# Side-chain replacements in an antibody against Pam3 gp18

Our target is the cyanophage baseplate Pam3 plug gp18 domain-containing protein: MSRYSVAVQALPAQTFTARLGKNTVTVELQWMARFEVFRVNILTALDSPLTMGRFLLPNIDLLAGLYPPPSISYGSLVLEGDPATPDNLGIDNVLVWSDE

Our starting antibody Fv has a heavy chain (HC) and a light chain (LC), each numbered sequentially: VH: EVQLVESGGGLVQPGRSLRLSCTASGFTFSKHVMDWVRQAPGKGLEWVAEIEITPYSGHTEYAESVKGRFTISRDDSKSIVYLQMNSLRTEDTALYYCTRLSYVVTDTALYDWFDVWGKGTTVTVSS VL: DIQMTQSPSSVSASVGDRVTITCRASQSISDHLNWYQQKPGKAPKLLIYKASTLHSGVPSRFSGSGSGTDFTLTISSLQPEDFASYFCQQSNSFPPTFGGGTKVEME

Here is the predicted structure of the unmutated complex.
């Protein structure tokens, strides 16, 4: 059982790489002021979409419902704490990766 | 009671300007996206403009038919949304509604709709 | 822009009739479709969002169905207060666009 935080910054937009267990991904976060939520896109190391257009809500697994090849496990990626805003992201909340 | 009241409509000549106002009450105005939707006489509805909440962007969007001529703005301290209409054309003749956007967010989708409408204010552009 | 086509443009009906209104999108909008009712001289009023979810206070005789490009609003047993115009509106892609409307009038 591995569990660690994924570093994020309090910004309205950011793109960064992260390790999700053995898998390196690119994470894109974009604030949508109209709906008061961050949109999340996650790309594989080969720039292929892993998940697109999900929303960063507390206690919701961003990797839920993925259908990877049987030999690949991406784990779970969950925001814990307060709802995210550009002013509090990574401060009043934490983005957490864990294996099952 | 949630209420939207539009004003500022009237009869104007083509090429002139008009400013519509929409006064909101009964809800926390600064936390809501606001829109304008119009309805030409005997016609359907056409979305005109939208303004997001101010703290992060105050971003505005416009229908192609009004882009460059109309400006939406808001004054959160007075709970008012404005539509400044410049270079008016006869095809801008319509009843103009102020609307409040409502939404729900799921992990995979956004849904929105116009949940509160004002009574409208009439703009007539004619010689 | 996504074109929304409603049919019929009008329908004559009597109290108690079942009324069906269709709305067609020019491309898939999934279930991002709303329905509004507009009585003469009044502002539109939300009936249904997310294709089939009744807004609070809307009578159960109203129902919506469909996904993708083809959507239906049904009034199972028309009441006197249901004589009005009905508009669909897509919320899938900016800009939001409306159907041309369907007027339900007394026979």

However plausible they look, all the structures and binding effects here are computed, not measured.

## HC D112E

We begin by lengthening HC D112, an acidic CDR-H3 residue whose contacts are unknown because the starting design has no reliable pose. For this mutant, predicted affinity falls. Its pose is also uncertain, so we cannot say why, and the start remains our working design.

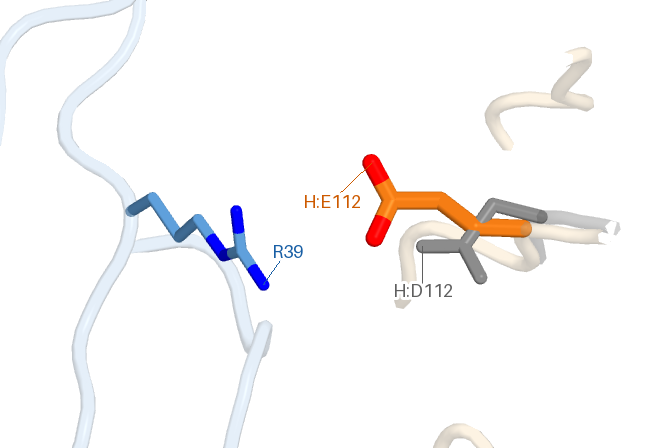
HC D112E near target R39, with the old binder laid onto the new pose, the old side chain gray, the new orange and target residues blue. The close-ups each come from a single predicted structure, whose polar contacts are dashed; some don't hold up in repeat predictions, and the text doesn't count them.

## HC L101K

Next, a positive charge replaces HC L101 in CDR-H3, whose partners are equally unclear. This renders the binder less potent in the prediction. No dependable pose emerges to explain it.

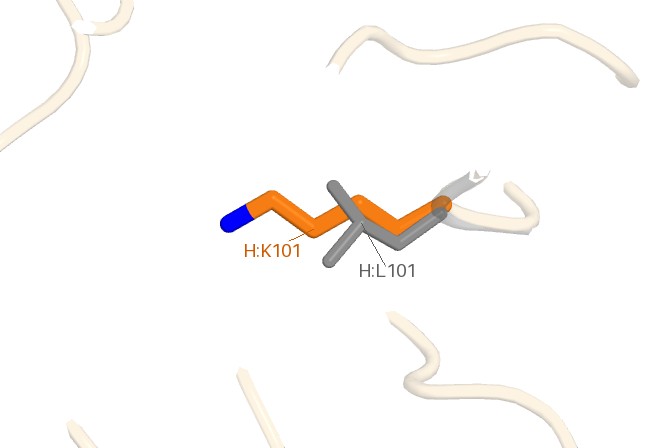
HC L101K, with the old binder laid onto the new pose and no target residue close enough to draw.

## HC Y103F and D112E

Now we remove the hydroxyl from HC Y103 in CDR-H3 and repeat HC D112E, still without known contacts. So here's the deal: this mutant is predicted to bind worse. Its placement stays uncertain, as does the cause.

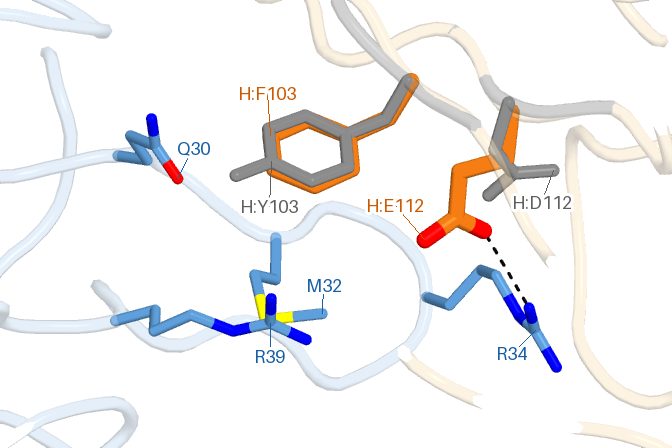
HC Y103F and D112E near target Q30, M32, R34 and R39, with the old binder laid onto the new pose.

## HC I53R

Over in CDR-H2, hydrophobic HC I53, its contacts unknown, becomes arginine. As for this replacement, modelled binding is tighter. We now have a credible pose, with HC R53 lying against target E36 and forming a salt bridge that probably helps anchor the loop. This becomes the working design.

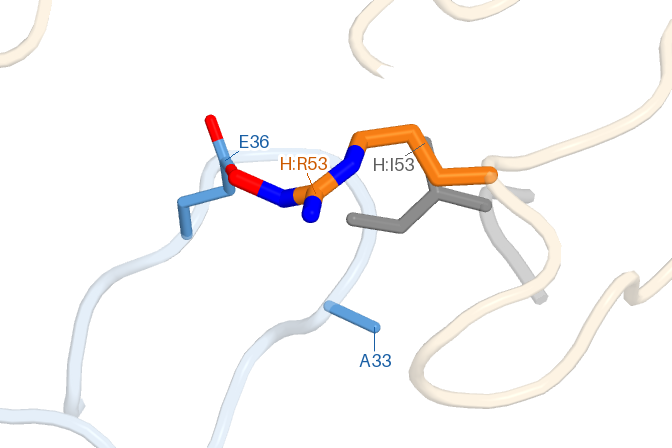
HC I53R beside target A33 and E36.

## HC R53E

What if we reverse the charge of HC R53, the partner of target E36? Against the working design, predicted binding is far weaker. The pose becomes unreliable, plausibly because two acids now repel. We keep arginine.

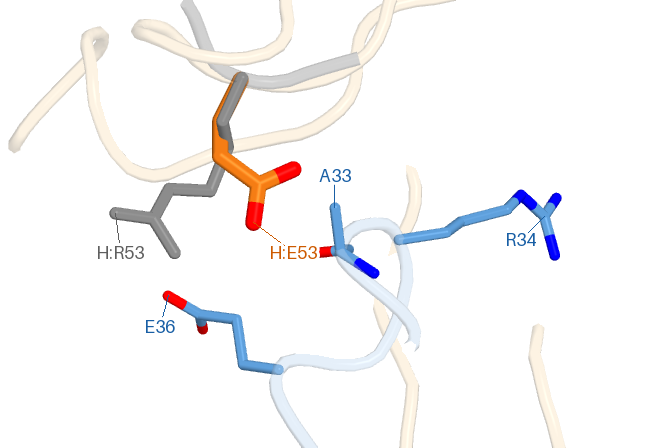
HC R53E laid onto the earlier design's pose, beside target A33, R34 and E36.

## HC D107P and D112E

In CDR-H3, HC D107 makes a salt bridge and a backbone hydrogen bond with target R54, bonds backbone to backbone with F55, and touches I60. HC D112 pairs with target R34 and rests on F35. They become proline and glutamate, respectively, and predicted affinity rises sharply.

HC P107 gives up target R54, keeps the F55 bond, and nestles against L57 and I60. HC E112 retains its partners, while HC E52 gains a salt bridge to target R34. Proline may stiffen the loop and suit this hydrophobic patch, but we cannot separate the replacements. Both carry forward.

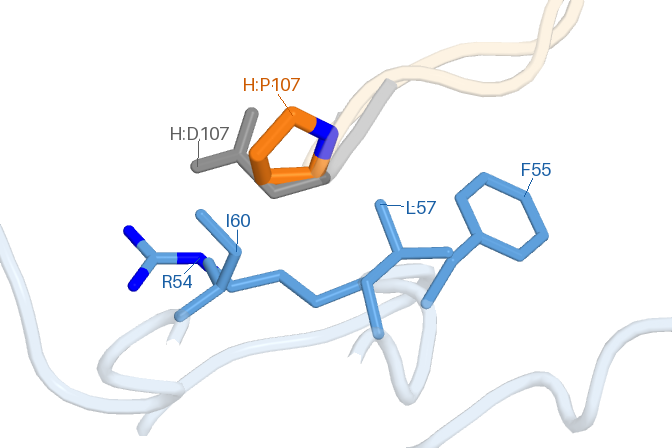
HC D107P among target R54, F55, L57 and I60.

## HC Y103F

HC Y103 leans on target F35 and hydrogen-bonds to E36. Changing it to phenylalanine leaves the binder about equally potent in the prediction. The ring still meets target F35, so the lost hydrogen bond seems to matter little. Tyrosine stays.

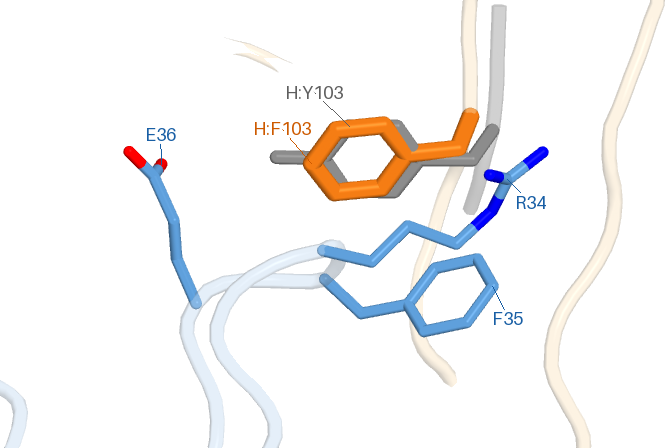
HC Y103F beside target R34, F35 and E36.

## HC L110Y and E112W

HC L110, in CDR-H3, sits among target M32, F35 and F55, while HC E112 engages target R34 and F35. Both become large aromatics. Here's the result: expected binding is much worse. No trustworthy pose remains; crowding, the lost charge or both could be responsible.

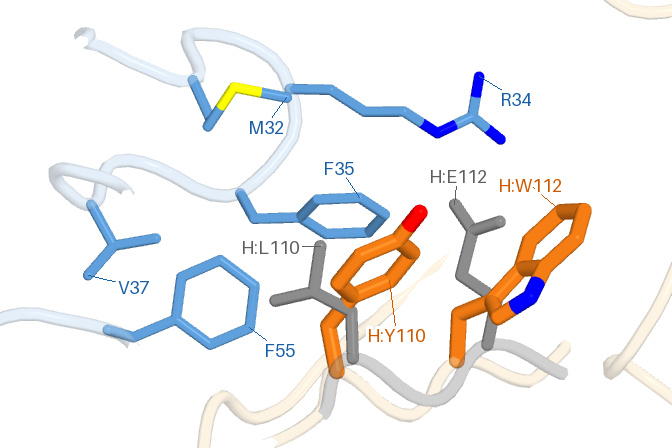
HC L110Y and E112W with target M32, R34, F35, V37 and F55.

## HC R53K and E112I

HC R53 now hydrogen-bonds to the backbone of target A33 and R34 and lies against R34 and E36. We make it lysine, and put isoleucine in place of HC E112, which pairs with target R34. For this pair, modelled binding is far looser.

HC K53 keeps its target R34 contacts and forms a salt bridge with E36, but misses A33. HC I112 touches only target F35, and HC Y103 loses its hydrogen bond. The missing polar contacts probably matter, though either replacement could be responsible.

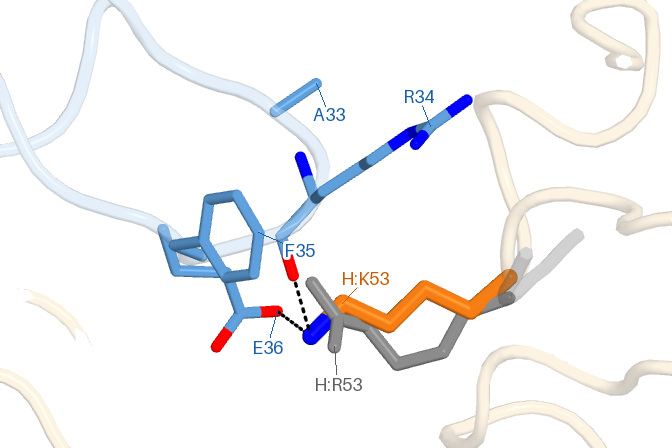
HC R53K beside target A33, R34, F35 and E36.

## HC A109V

HC A109, in CDR-H3, just grazes target F55. Valine versus the working design: weaker predicted binding. The larger side chain still only brushes that ring, and HC E52 loses its salt bridge to target R34. These contacts offer no clear explanation. Alanine stays.

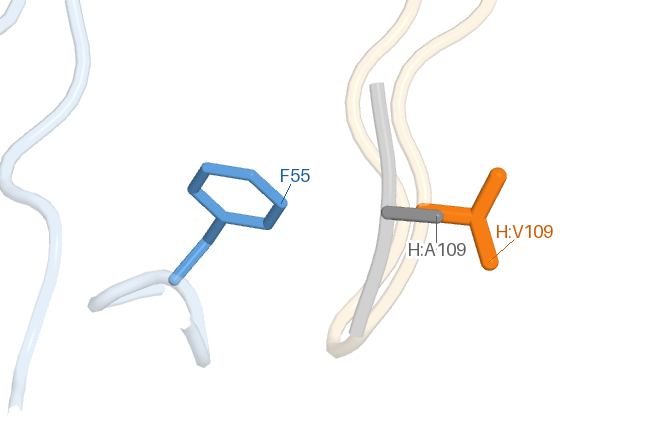
HC A109V beside target F55.

## HC L110I

We return to HC L110, among target M32, F35 and F55, and try its isomer. For this mutant, computed affinity rises. Isoleucine has the same partners, so perhaps branching nearer the backbone improves the fit or steadies the loop. It joins the working design.

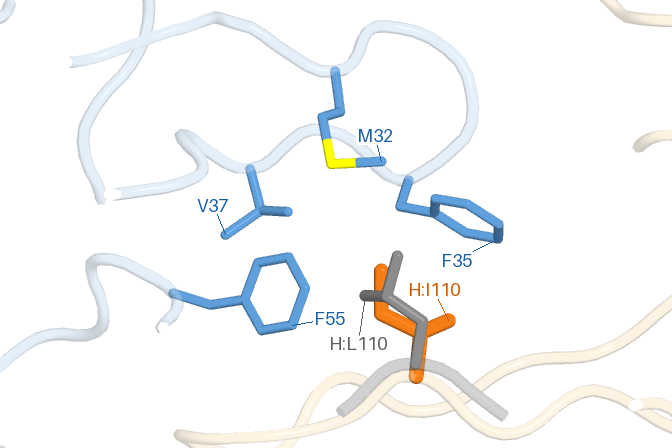
HC L110I among target M32, F35, V37 and F55.

## HC V33D and R53Q

HC V33, in CDR-H1, scarcely reaches target R34 and becomes aspartate. HC R53, contacting target A33, R34 and E36, becomes neutral glutamine. Together they render the binder far less potent in the prediction.

HC D33 gains a salt bridge to target R34, but HC Q53 keeps only the bond to that residue's backbone. Losing arginine's reach and charge may outweigh the gain, or the added acid may itself be costly.

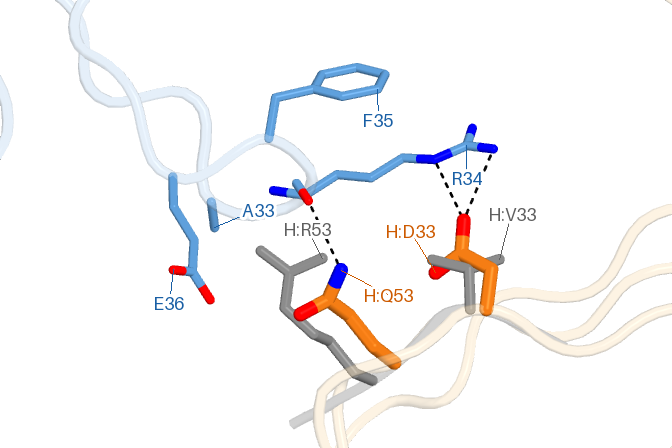
HC R53Q and V33D with target A33, R34, F35 and E36.

## HC P55K and E112D

HC P55, in CDR-H2, has no lasting target contact and becomes lysine. HC E112, against target R34 and F35, returns to aspartate. So here's the deal: this mutant is predicted to bind better.

HC K55 finds no steady partner either, and HC D112 keeps glutamate's contacts. HC E50 and L101 now press against target R34, and HC Y56 against target W31. Meanwhile, target R34 loses its salt bridge with HC E52 and its packing with HC R53. The loops may be resettling, through either replacement. We keep both.

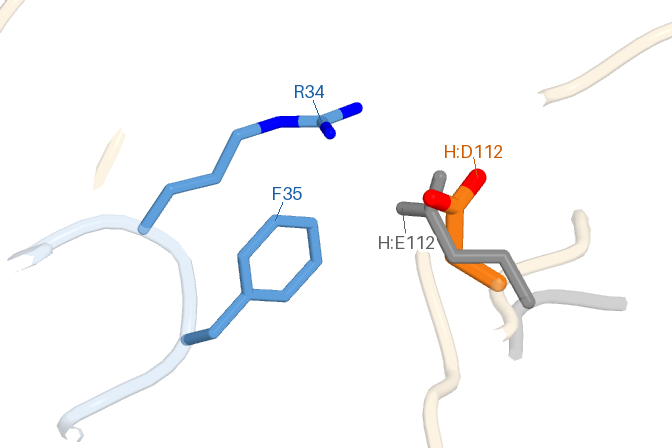
HC E112D beside target R34 and F35.

## HC I110V

Now we trim HC I110, which touches target M32, F35 and F55. As for valine, modelled binding is much like the working design's. It no longer reaches target M32, suggesting that a branched side chain against the aromatic rings suffices. Isoleucine stays.

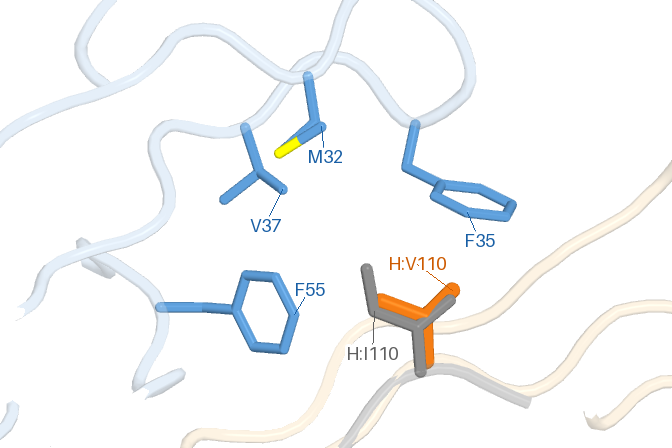
HC I110V among target M32, F35, V37 and F55.

## HC A109I and D112L

We enlarge HC A109, which skims target F55, and put leucine in place of HC D112, which contacts target R34 and F35. Against the working design, expected binding is far weaker.

HC I109 gains nothing, and HC L112 retains only target F35. CDR-H2 contacts reshuffle, with gains for HC E52 and Y56 and losses for HC E50 and R53. The missing acid is a likely cause, though bulk at HC 109 may contribute.

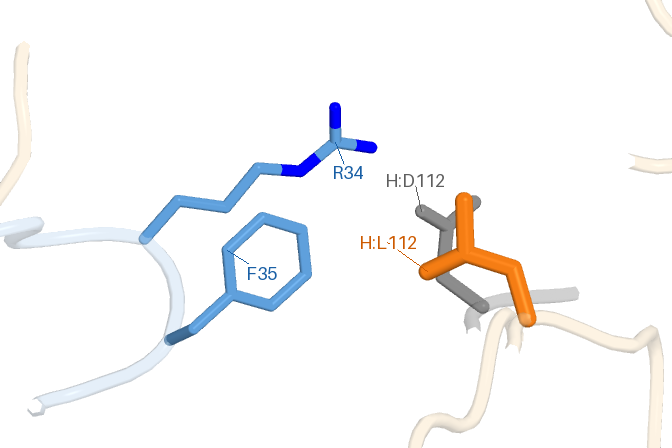
HC D112L beside target R34 and F35.

## HC Y103A and D112Y

HC Y103, touching target F35 and E36, shrinks to alanine, while HC D112, paired with target R34, becomes tyrosine. For this mutant, predicted affinity falls steeply.

Both new residues touch target F35, but their predecessors' hydrogen bond and salt bridge are gone. New HC Y56 contacts with target A33 and E36 apparently cannot compensate for the lost ring, the lost charge or both.

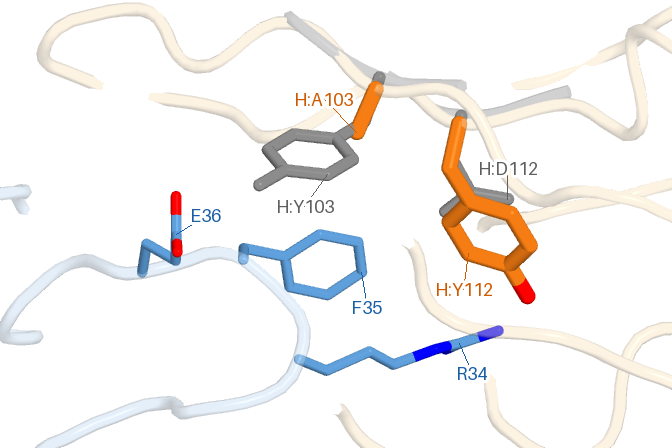
HC D112Y and Y103A with target R34, F35 and E36.

## The design with HC I53R, P55K, D107P and L110I

Our best design carries these replacements, has a confidently modelled interface, and is predicted to bind far better than the start: VH: EVQLVESGGGLVQPGRSLRLSCTASGFTFSKHVMDWVRQAPGKGLEWVAEIERTKYSGHTEYAESVKGRFTISRDDSKSIVYLQMNSLRTEDTALYYCTRLSYVVTPTAIYDWFDVWGKGTTVTVSS VL: DIQMTQSPSSVSASVGDRVTITCRASQSISDHLNWYQQKPGKAPKLLIYKASTLHSGVPSRFSGSGSGTDFTLTISSLQPEDFASYFCQQSNSFPPTFGGGTKVEME

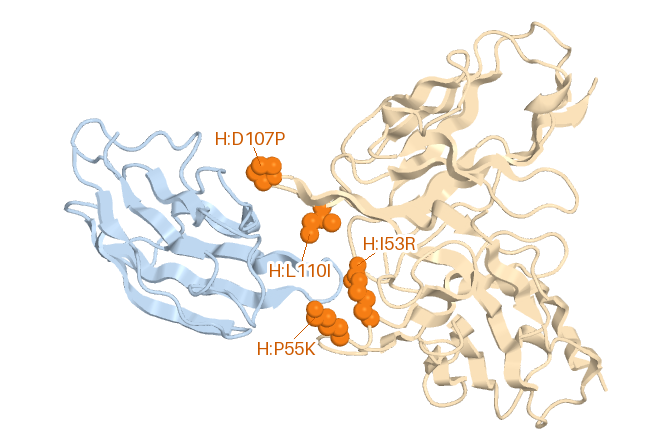
The final complex, with the target pale blue, the binder pale orange and side chains differing from the start as orange spheres.

So what does this target want? The predictions favor acids around target R34, with salt bridges from HC D112 and E50, and packing from HC E52, HC L101 and LC F94. At HC 53, they favor arginine, which reaches both target E36 and the nearby backbone.

Along target M32, F35, V37, F55, L57 and I60, they favor compact hydrophobic side chains: HC V105, HC P107 with its backbone bond, and isoleucine or valine at HC 110. Either tyrosine or phenylalanine serves at HC 103.

They argue against an acid at HC 53 and against enlarging HC A109. Every mutant lacking an acid at HC 112 also fares far worse, as do those with tyrosine at HC 110 or lysine or glutamine at HC 53, although these warnings all rest on paired replacements.